Reading a nanobody interface, trial by trial

The target is an aminotransferase class I/II-fold pyridoxal phosphate-dependent enzyme from Clostridioides difficile, possibly just one domain of it: MSQVQVIEFLKKYNLNEHIEKIRAEYKKRCLLMLDAMKKHFPEEAKYTEPDGGMFIWVELPESINVDDLLDKAIDAGVAYVSGESFFANNGPKNTMRLNYTTMSEEQIVKGVEILAEVIKKELNYACE

The starting binder is a 112-residue nanobody: EVQLVESGGGLVQAGGSLRLSCVASGIILRNHYLAWYRQPPGNERDWVATIMNDSPKYADSVKGRFTVSRDNAKNTLYLQMNSLEPEDTATYYCWDGNNDIWGQGTLVTVSS

Modelled complex:
Amino acid sequence: MSQVQVIEFLKKYNLNEHIEKIRAEYKKRCLLMLDAMKKHFPEEAKYTEPDGGMFIWVELPESINVDDLLDKAIDAGVAYVSGESFFANNGPKNTMRLNYTTMSEEQIVKGVEILAEVIKKELNYACE
Amino acid sequence: EVQLVESGGGLVQAGGSLRLSCVASGIILRNHYLAWYRQPPGNERDWVATIMNDSPKYADSVKGRFTVSRDNAKNTLYLQMNSLEPEDTATYYCWDGNNDIWGQGTLVTVSS
């Protein structure tokens, strides 16, 4: 095996190891977000449960427009991407996309708690 | 390798039917937010249908004519298109919202 072949092998090995570390970290954050959602989201909020990847989607009752809700969420300290931005015209207005790959673990847990309260308030849960 | 591969497109007469398939490899579609989009010639990509937790939603222009479904055992998303109109002519794309991944598209041409 030539010195060039050995060097190329070692570079490929290091790249693969780096990719696996990123995937493991994203999976950990995904599971953390899903666990927090299970604990705090109201039953009316449905969500995806992927095994990894980059995003989780949330669907609220059709009566709720998540674009209208976004300002309230931002005022409370959390943001999301409205699903409507993916649907040009006449798409669903009640979905949102959450990204856990750019958040610390503390931000994920706190953000889910805040978002859960924003959603409950919009659903007219008893405030008492 | 992660891929979505659409198939089932082709030429069909107005009033006809086609079923599109989107087979995933390298990912599992169960419990994902999935959609079909279409891009008419010379136009922007438009949303057609979504499915999440077996709850489908449709664009008004296709409601009642198109049905989205998922077969978890085959890891495949389907779009059944009935009562096709020339305005349905487009390249149809499959999308996995949890990974933000698109298929290559399959062309549907509806002649009058």

The site spans the target's loop from Lys46 to Met54, the following strand with Phe55, Trp57 and Glu59, and a patch around Phe86 and Phe87. The binder reaches it with CDR1, CDR2, CDR3 and some framework. Numbering is sequential along each chain, not by an antibody scheme.

All structures and outcomes here are computed, not measured. Each trial makes replacements in the binder and is compared with the parent, the best design so far. Only a predicted gain is carried forward.

Trial 1. What do Y33I and G97S do? In CDR1, Tyr33 rests against target Trp57 and Phe87; in CDR3, Gly97 hydrogen-bonds to that tryptophan through its backbone. Prediction: a large loss. The binder cannot be placed reliably. Removing a ring or crowding the glycine's position could each be responsible.

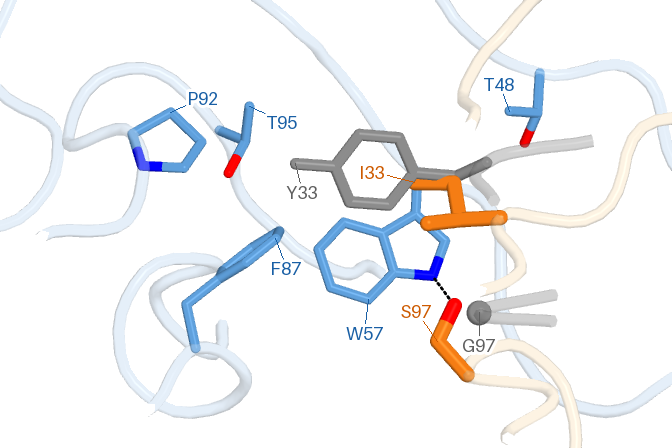
Y33I and G97S near target Trp57 and Phe87, with old side chains gray, new ones orange and target residues blue. Each close-up shows one of several predicted models, with close polar atoms joined by dashes; a bond that most other predictions lack is treated as absent in the text.

Trial 2. How about N31T with Y33F? Asn31 in CDR1 pairs backbones with target Glu49, and Tyr33 meets the target's aromatic pair. Prediction: a gain, making this the parent. Thr31 adds a hydrogen bond to Glu49's backbone, Phe33 keeps the ring contacts, and binder Trp95 now reaches target Phe86. Better polar pairing or more hydrophobic packing may contribute.

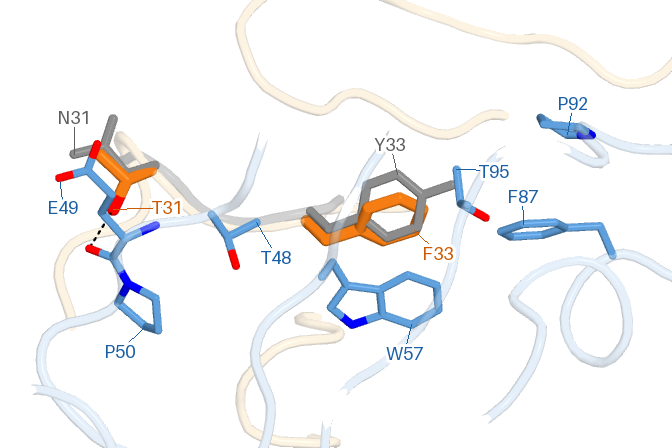
Y33F and N31T with target Glu49, Trp57 and Phe87.

Trial 3. What follows from A59V and W95F? Ala59 in CDR2 grazes target Asn89, while Trp95 in CDR3 lies against target Trp57 and Phe86. Prediction: affinity is lower. Val59 remains peripheral, Phe95 keeps only Phe86, and binder Thr50 leaves target Phe87. Despite new contacts elsewhere, the smaller ring probably fills this aromatic patch less well.

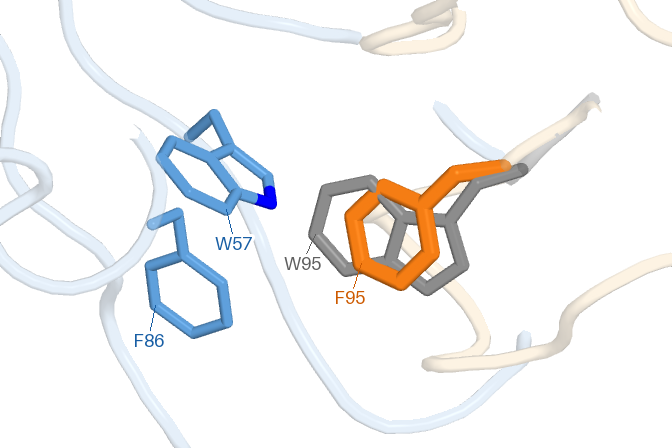
W95F beside target Trp57 and Phe86.

Trial 4. How does the binder take G97A and N99D? Gly97 bonds to target Trp57, and Asn99 in CDR3 skims target Gly52 to Met54. Prediction: little change. Ala97 keeps the backbone bond and touches Trp57, while Asp99 stays marginal. A methyl group seems to fit, although binder Asn98 loses its backbone bond to target Met54.

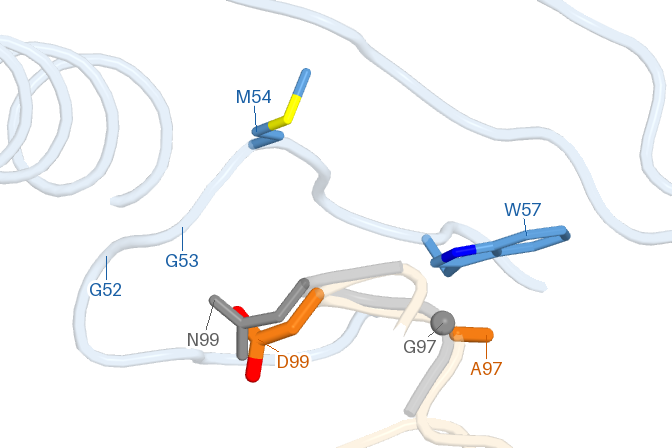
G97A and N99D with target Gly52, Gly53, Met54 and Trp57.

Trial 5. What if H32R accompanies K57N? His32 in CDR1 touches target Pro50; Lys57 in CDR2 touches target Pro92 and forms salt bridges with Glu59 and Glu62. Prediction: affinity is about the same. Arg32 adds a salt bridge to target Asp51 and a bond to Gly52's backbone, while Asn57 retains only Pro92. The changes may cancel, or these charge pairs may matter little.

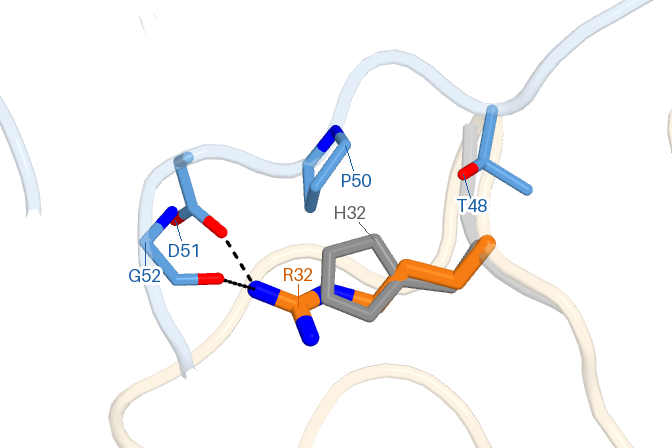
H32R near target Pro50, Asp51 and Gly52.

Trial 6. Where do S55N and N98T lead? Ser55 in CDR2 brushes target Glu59. Asn98 in CDR3 touches target Pro50 and hydrogen-bonds to Thr48 and the backbones of Met54 and Phe55. Prediction: a large loss. Asn55 gains a bond to Glu59, but Thr98 keeps only Pro50 and the backbone pairing. Threonine probably cannot reproduce the amide's hydrogen bonds.

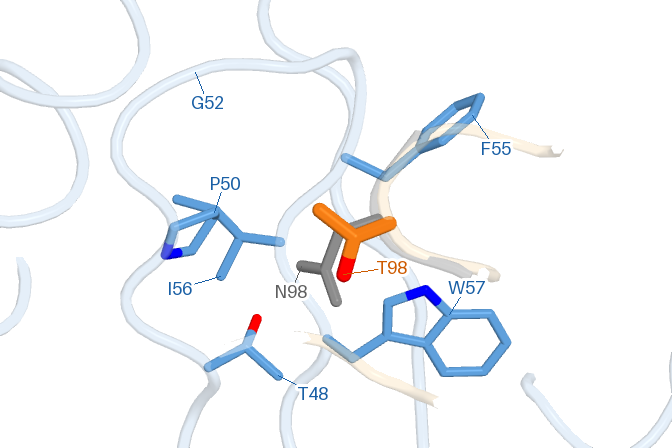
N98T among target Thr48, Pro50 and Phe55.

Trial 7. And N98T together with N53F? Asn98 holds the network just described, and Asn53 in CDR2 lightly meets target Lys46 and Tyr47. Prediction: affinity is much lower. Phe53 settles against both residues and new hydrogen bonds appear elsewhere, but Thr98 retains only Pro50. The shared replacement makes position 98 the likelier cause.

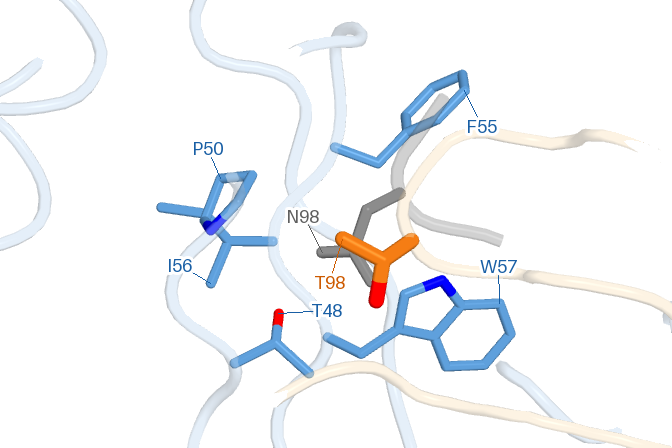
N98T with target Thr48, Pro50, Phe55 and Trp57.

Trial 8. What comes of F33Y and K57N? Phe33 contacts target Trp57 and Phe87, and binder Lys57 pairs with the target's glutamates. Prediction: no clear difference. Tyr33 keeps Trp57, while binder Tyr37 picks up Phe87. The salt bridges vanish again without an evident penalty, suggesting that they are dispensable.

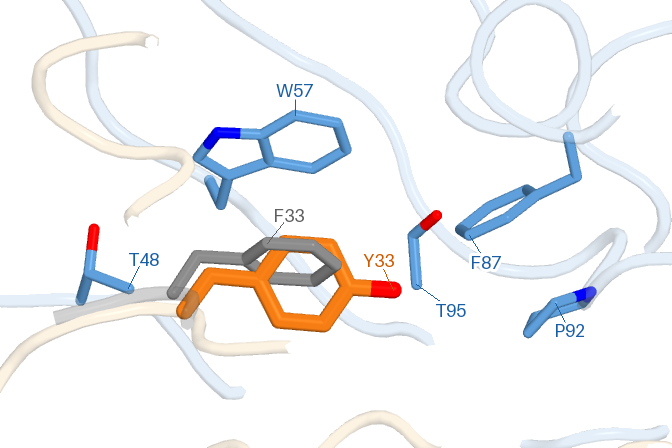
F33Y beside target Trp57 and Phe87.

Trial 9. How does F33Y fare with G97S? Both original residues meet target Trp57, Phe33 by its ring and Gly97 by its backbone. Prediction: a large loss. Tyr33 keeps its packing, but Ser97 bonds to Trp57 through its side chain instead, and binder Met52 loses target Trp57 and Val58. Since tyrosine is tolerated in trial 8, serine probably disturbs the close fit.

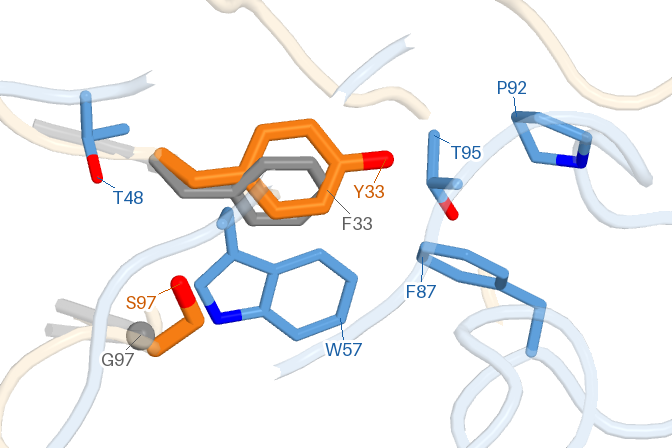
F33Y and G97S with target Trp57 and Phe87.

Trial 10. What is the effect of N53E and N99I? Asn53 sits loosely by target Lys46 and Tyr47, and Asn99 by target Gly52 to Met54. Prediction: affinity falls. Glu53 finds no lasting partner, and Ile99 only grazes Gly53. These small contact changes do not explain the loss.

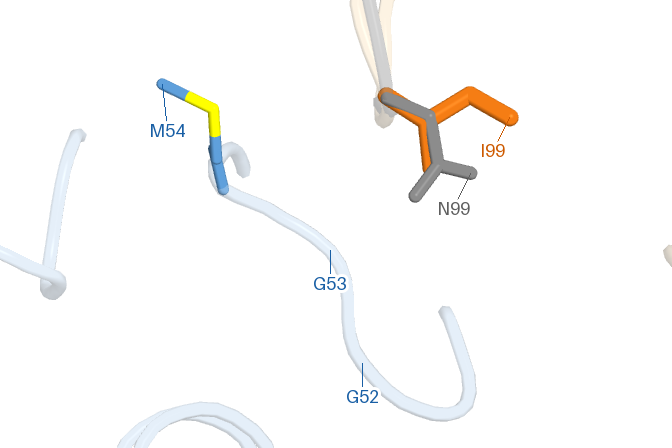
N99I near target Gly52, Gly53 and Met54.

Trial 11. What happens with S55I and N98H? Ser55 hardly reaches target Glu59, whereas Asn98 bonds to target Thr48, Met54 and Phe55. Prediction: the loss is large. No dependable binding arrangement emerges. Histidine's ring may not fit where the amide does, though isoleucine could contribute.

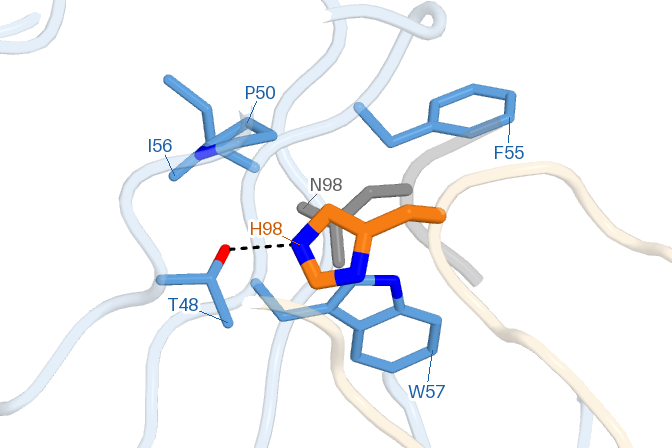
N98H with target Thr48, Pro50 and Phe55.

Trial 12. What do H32L and M52L bring? His32 leans on target Pro50, and Met52 in CDR2 stretches across target Lys46 to Thr48 and Trp57 to Glu59. Prediction: a loss. Leu32 keeps Pro50, but Leu52 holds only Thr48 and Glu59. A branched side chain probably covers this surface less well than flexible methionine.

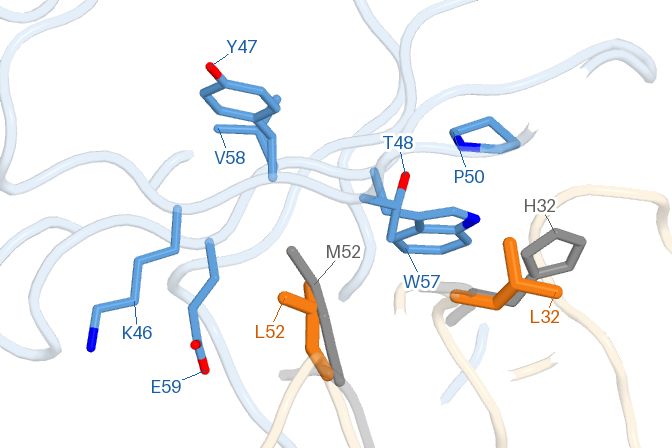
M52L and H32L with target Thr48, Pro50, Trp57 and Glu59.

Trial 13. How do G97T and N98T work out? These neighbours bond to the target's strand, Gly97 at Trp57 and Asn98 at Phe55. Prediction: far lower affinity. The model finds no convincing placement. Branching so near the backbone may keep CDR3 from approaching the strand.

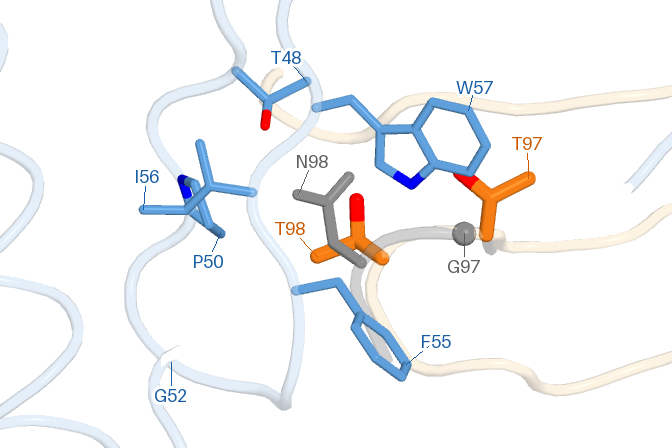
N98T and G97T with target Thr48, Phe55 and Trp57.

Trial 14. What about F33W with N53T? Phe33 lies against target Trp57 and Phe87, while Asn53 skims target Lys46 and Tyr47. Prediction: affinity drops sharply. Trp33 keeps both partners and adds target Thr95; Thr53 has no stable contact. The ring may be too large, or Asn53 may shape CDR2, but the contacts do not settle it.

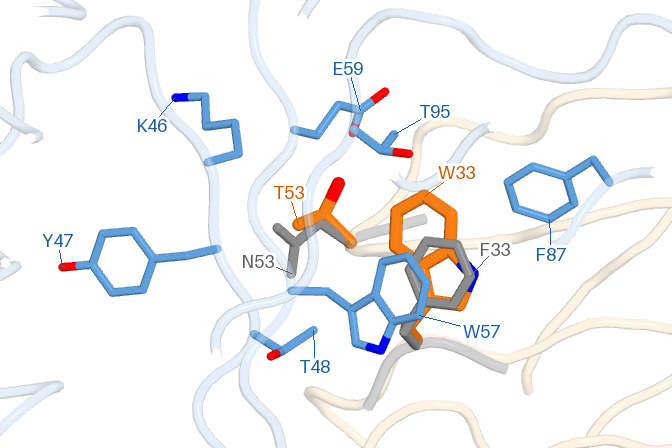
F33W and N53T with target Lys46, Tyr47, Trp57, Phe87 and Thr95.

Trial 15. What results from T50A and D100I? Thr50 in CDR2 touches target Phe87, and Asp100 in CDR3 brushes target Phe55. Prediction: a large loss. Ile100 rests against Phe55, but Ala50 scarcely reaches Phe87. Thinner packing may be costly, as may removing an acid near target Arg97.

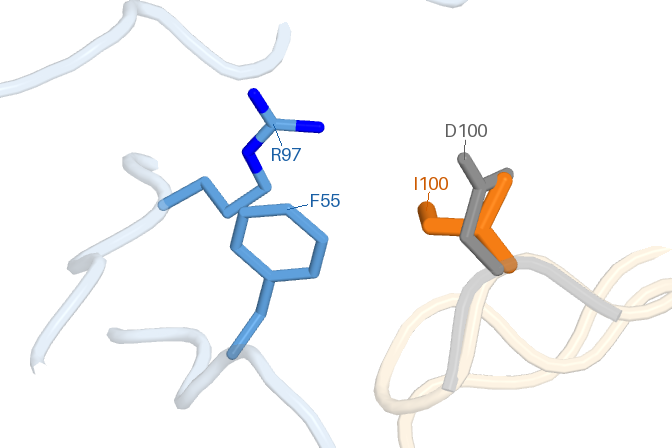
D100I beside target Phe55 and Arg97.

Trial 16. How is the interface affected by G97D and N98Y? Gly97 bonds to target Trp57, and Asn98 to target Thr48, Met54 and Phe55. Prediction: affinity is much lower. The binder's position becomes uncertain. Added charge and bulk probably obstruct the close approach of the backbones.

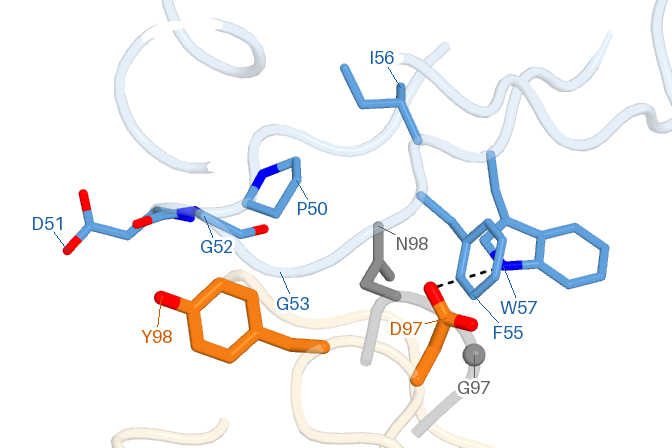
N98Y and G97D with target Pro50, Phe55 and Trp57.

Trial 17. What changes with G97Y and D100E? Gly97 has its backbone bond to target Trp57, and Asp100 lies just within reach of target Phe55. Prediction: a large loss. Tyr97 meets target Trp57 and Phe87, and Glu100 forms a salt bridge with target Arg97. However, the backbone bond disappears and binder Trp95 loses its aromatic partners, so tyrosine seems to displace better contacts.

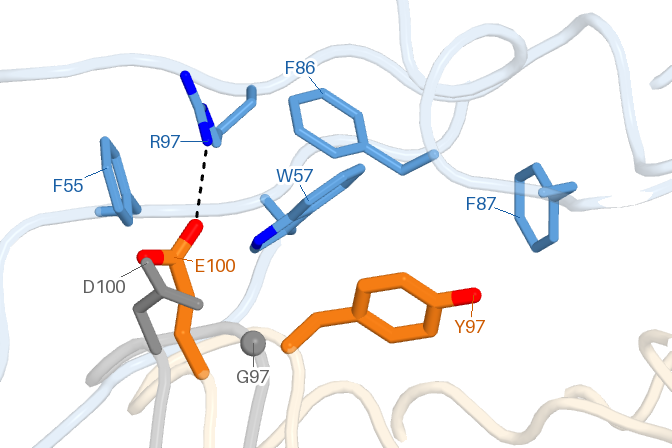
G97Y and D100E with target Phe55, Trp57, Phe87 and Arg97.

Trial 18. What do T31R and N99S yield? Thr31 bonds to the backbone of target Glu49, and Asn99 skims target Gly52 to Met54. Prediction: affinity is higher, and this becomes the parent. Arg31 keeps the backbone pairing without forming a salt bridge, and Ser99 stays peripheral. Binder Ile28 and His32 now hydrogen-bond to target Asp51, so CDR1 may sit better, though neither replacement can be credited alone.

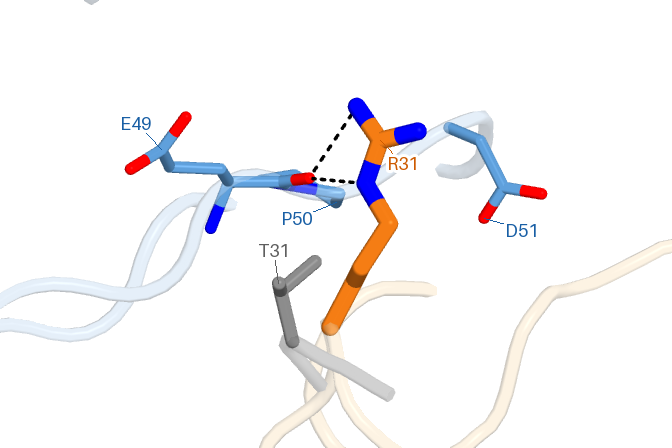
T31R near target Glu49, Pro50 and Asp51.

Trial 19. How do F33H and G97N perform? Phe33 touches target Trp57 and Phe87, and Gly97 bonds to that tryptophan. Prediction: the loss is large. His33 loses Phe87, Asn97 shifts its backbone bond to target Arg97, and binder Arg31 stops pairing with the backbone of target Glu49. A more polar ring and a crowded position 97 may together shift the binder.

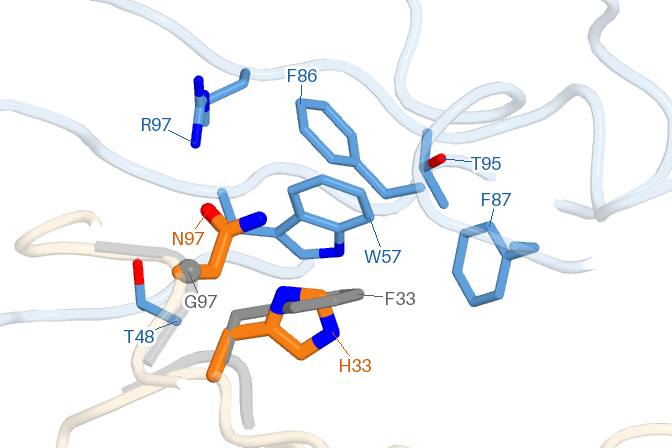
G97N and F33H with target Trp57, Phe87 and Arg97.

The best design comes from trial 18. It differs from the start by N31R, Y33F and N99S, with a confidently modelled interface and a large predicted gain overall: EVQLVESGGGLVQAGGSLRLSCVASGIILRRHFLAWYRQPPGNERDWVATIMNDSPKYADSVKGRFTVSRDNAKNTLYLQMNSLEPEDTATYYCWDGNSDIWGQGTLVTVSS

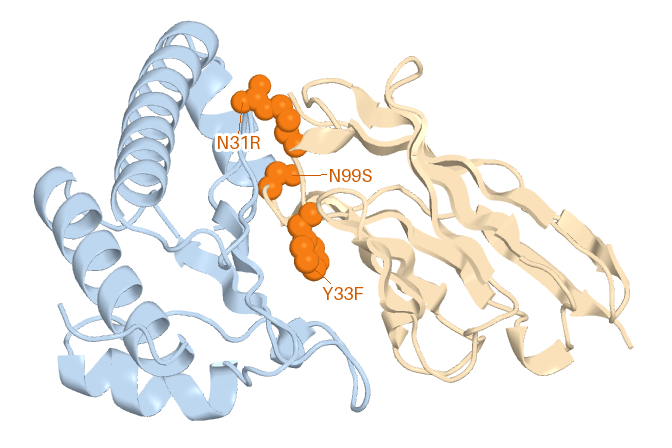
The final complex, with the target pale blue, the binder pale orange and side chains that differ from the start as orange spheres.

What does this target want? Replacements were always paired, so single-position preferences are inferences. The predictions favor a CDR3 lying close to the target's strand, with glycine or at most alanine at binder position 97, and asparagine at 98 to bond with target Thr48 and Phe55. Around target Trp57, Phe86 and Phe87, they favor the binder's Phe33 or Tyr33, Trp95 and Thr50, with flexible Met52 spanning the neighbouring loop and strand.

At the edge, they favor Arg31 together with Ser99, and a CDR1 that hydrogen-bonds to target Glu49 and Asp51. The salt bridges of binder Lys57 look optional. The predictions argue against anything larger than alanine at 97, replacing Asn98, or shrinking Trp95, and extra contacts elsewhere do not make up for those changes.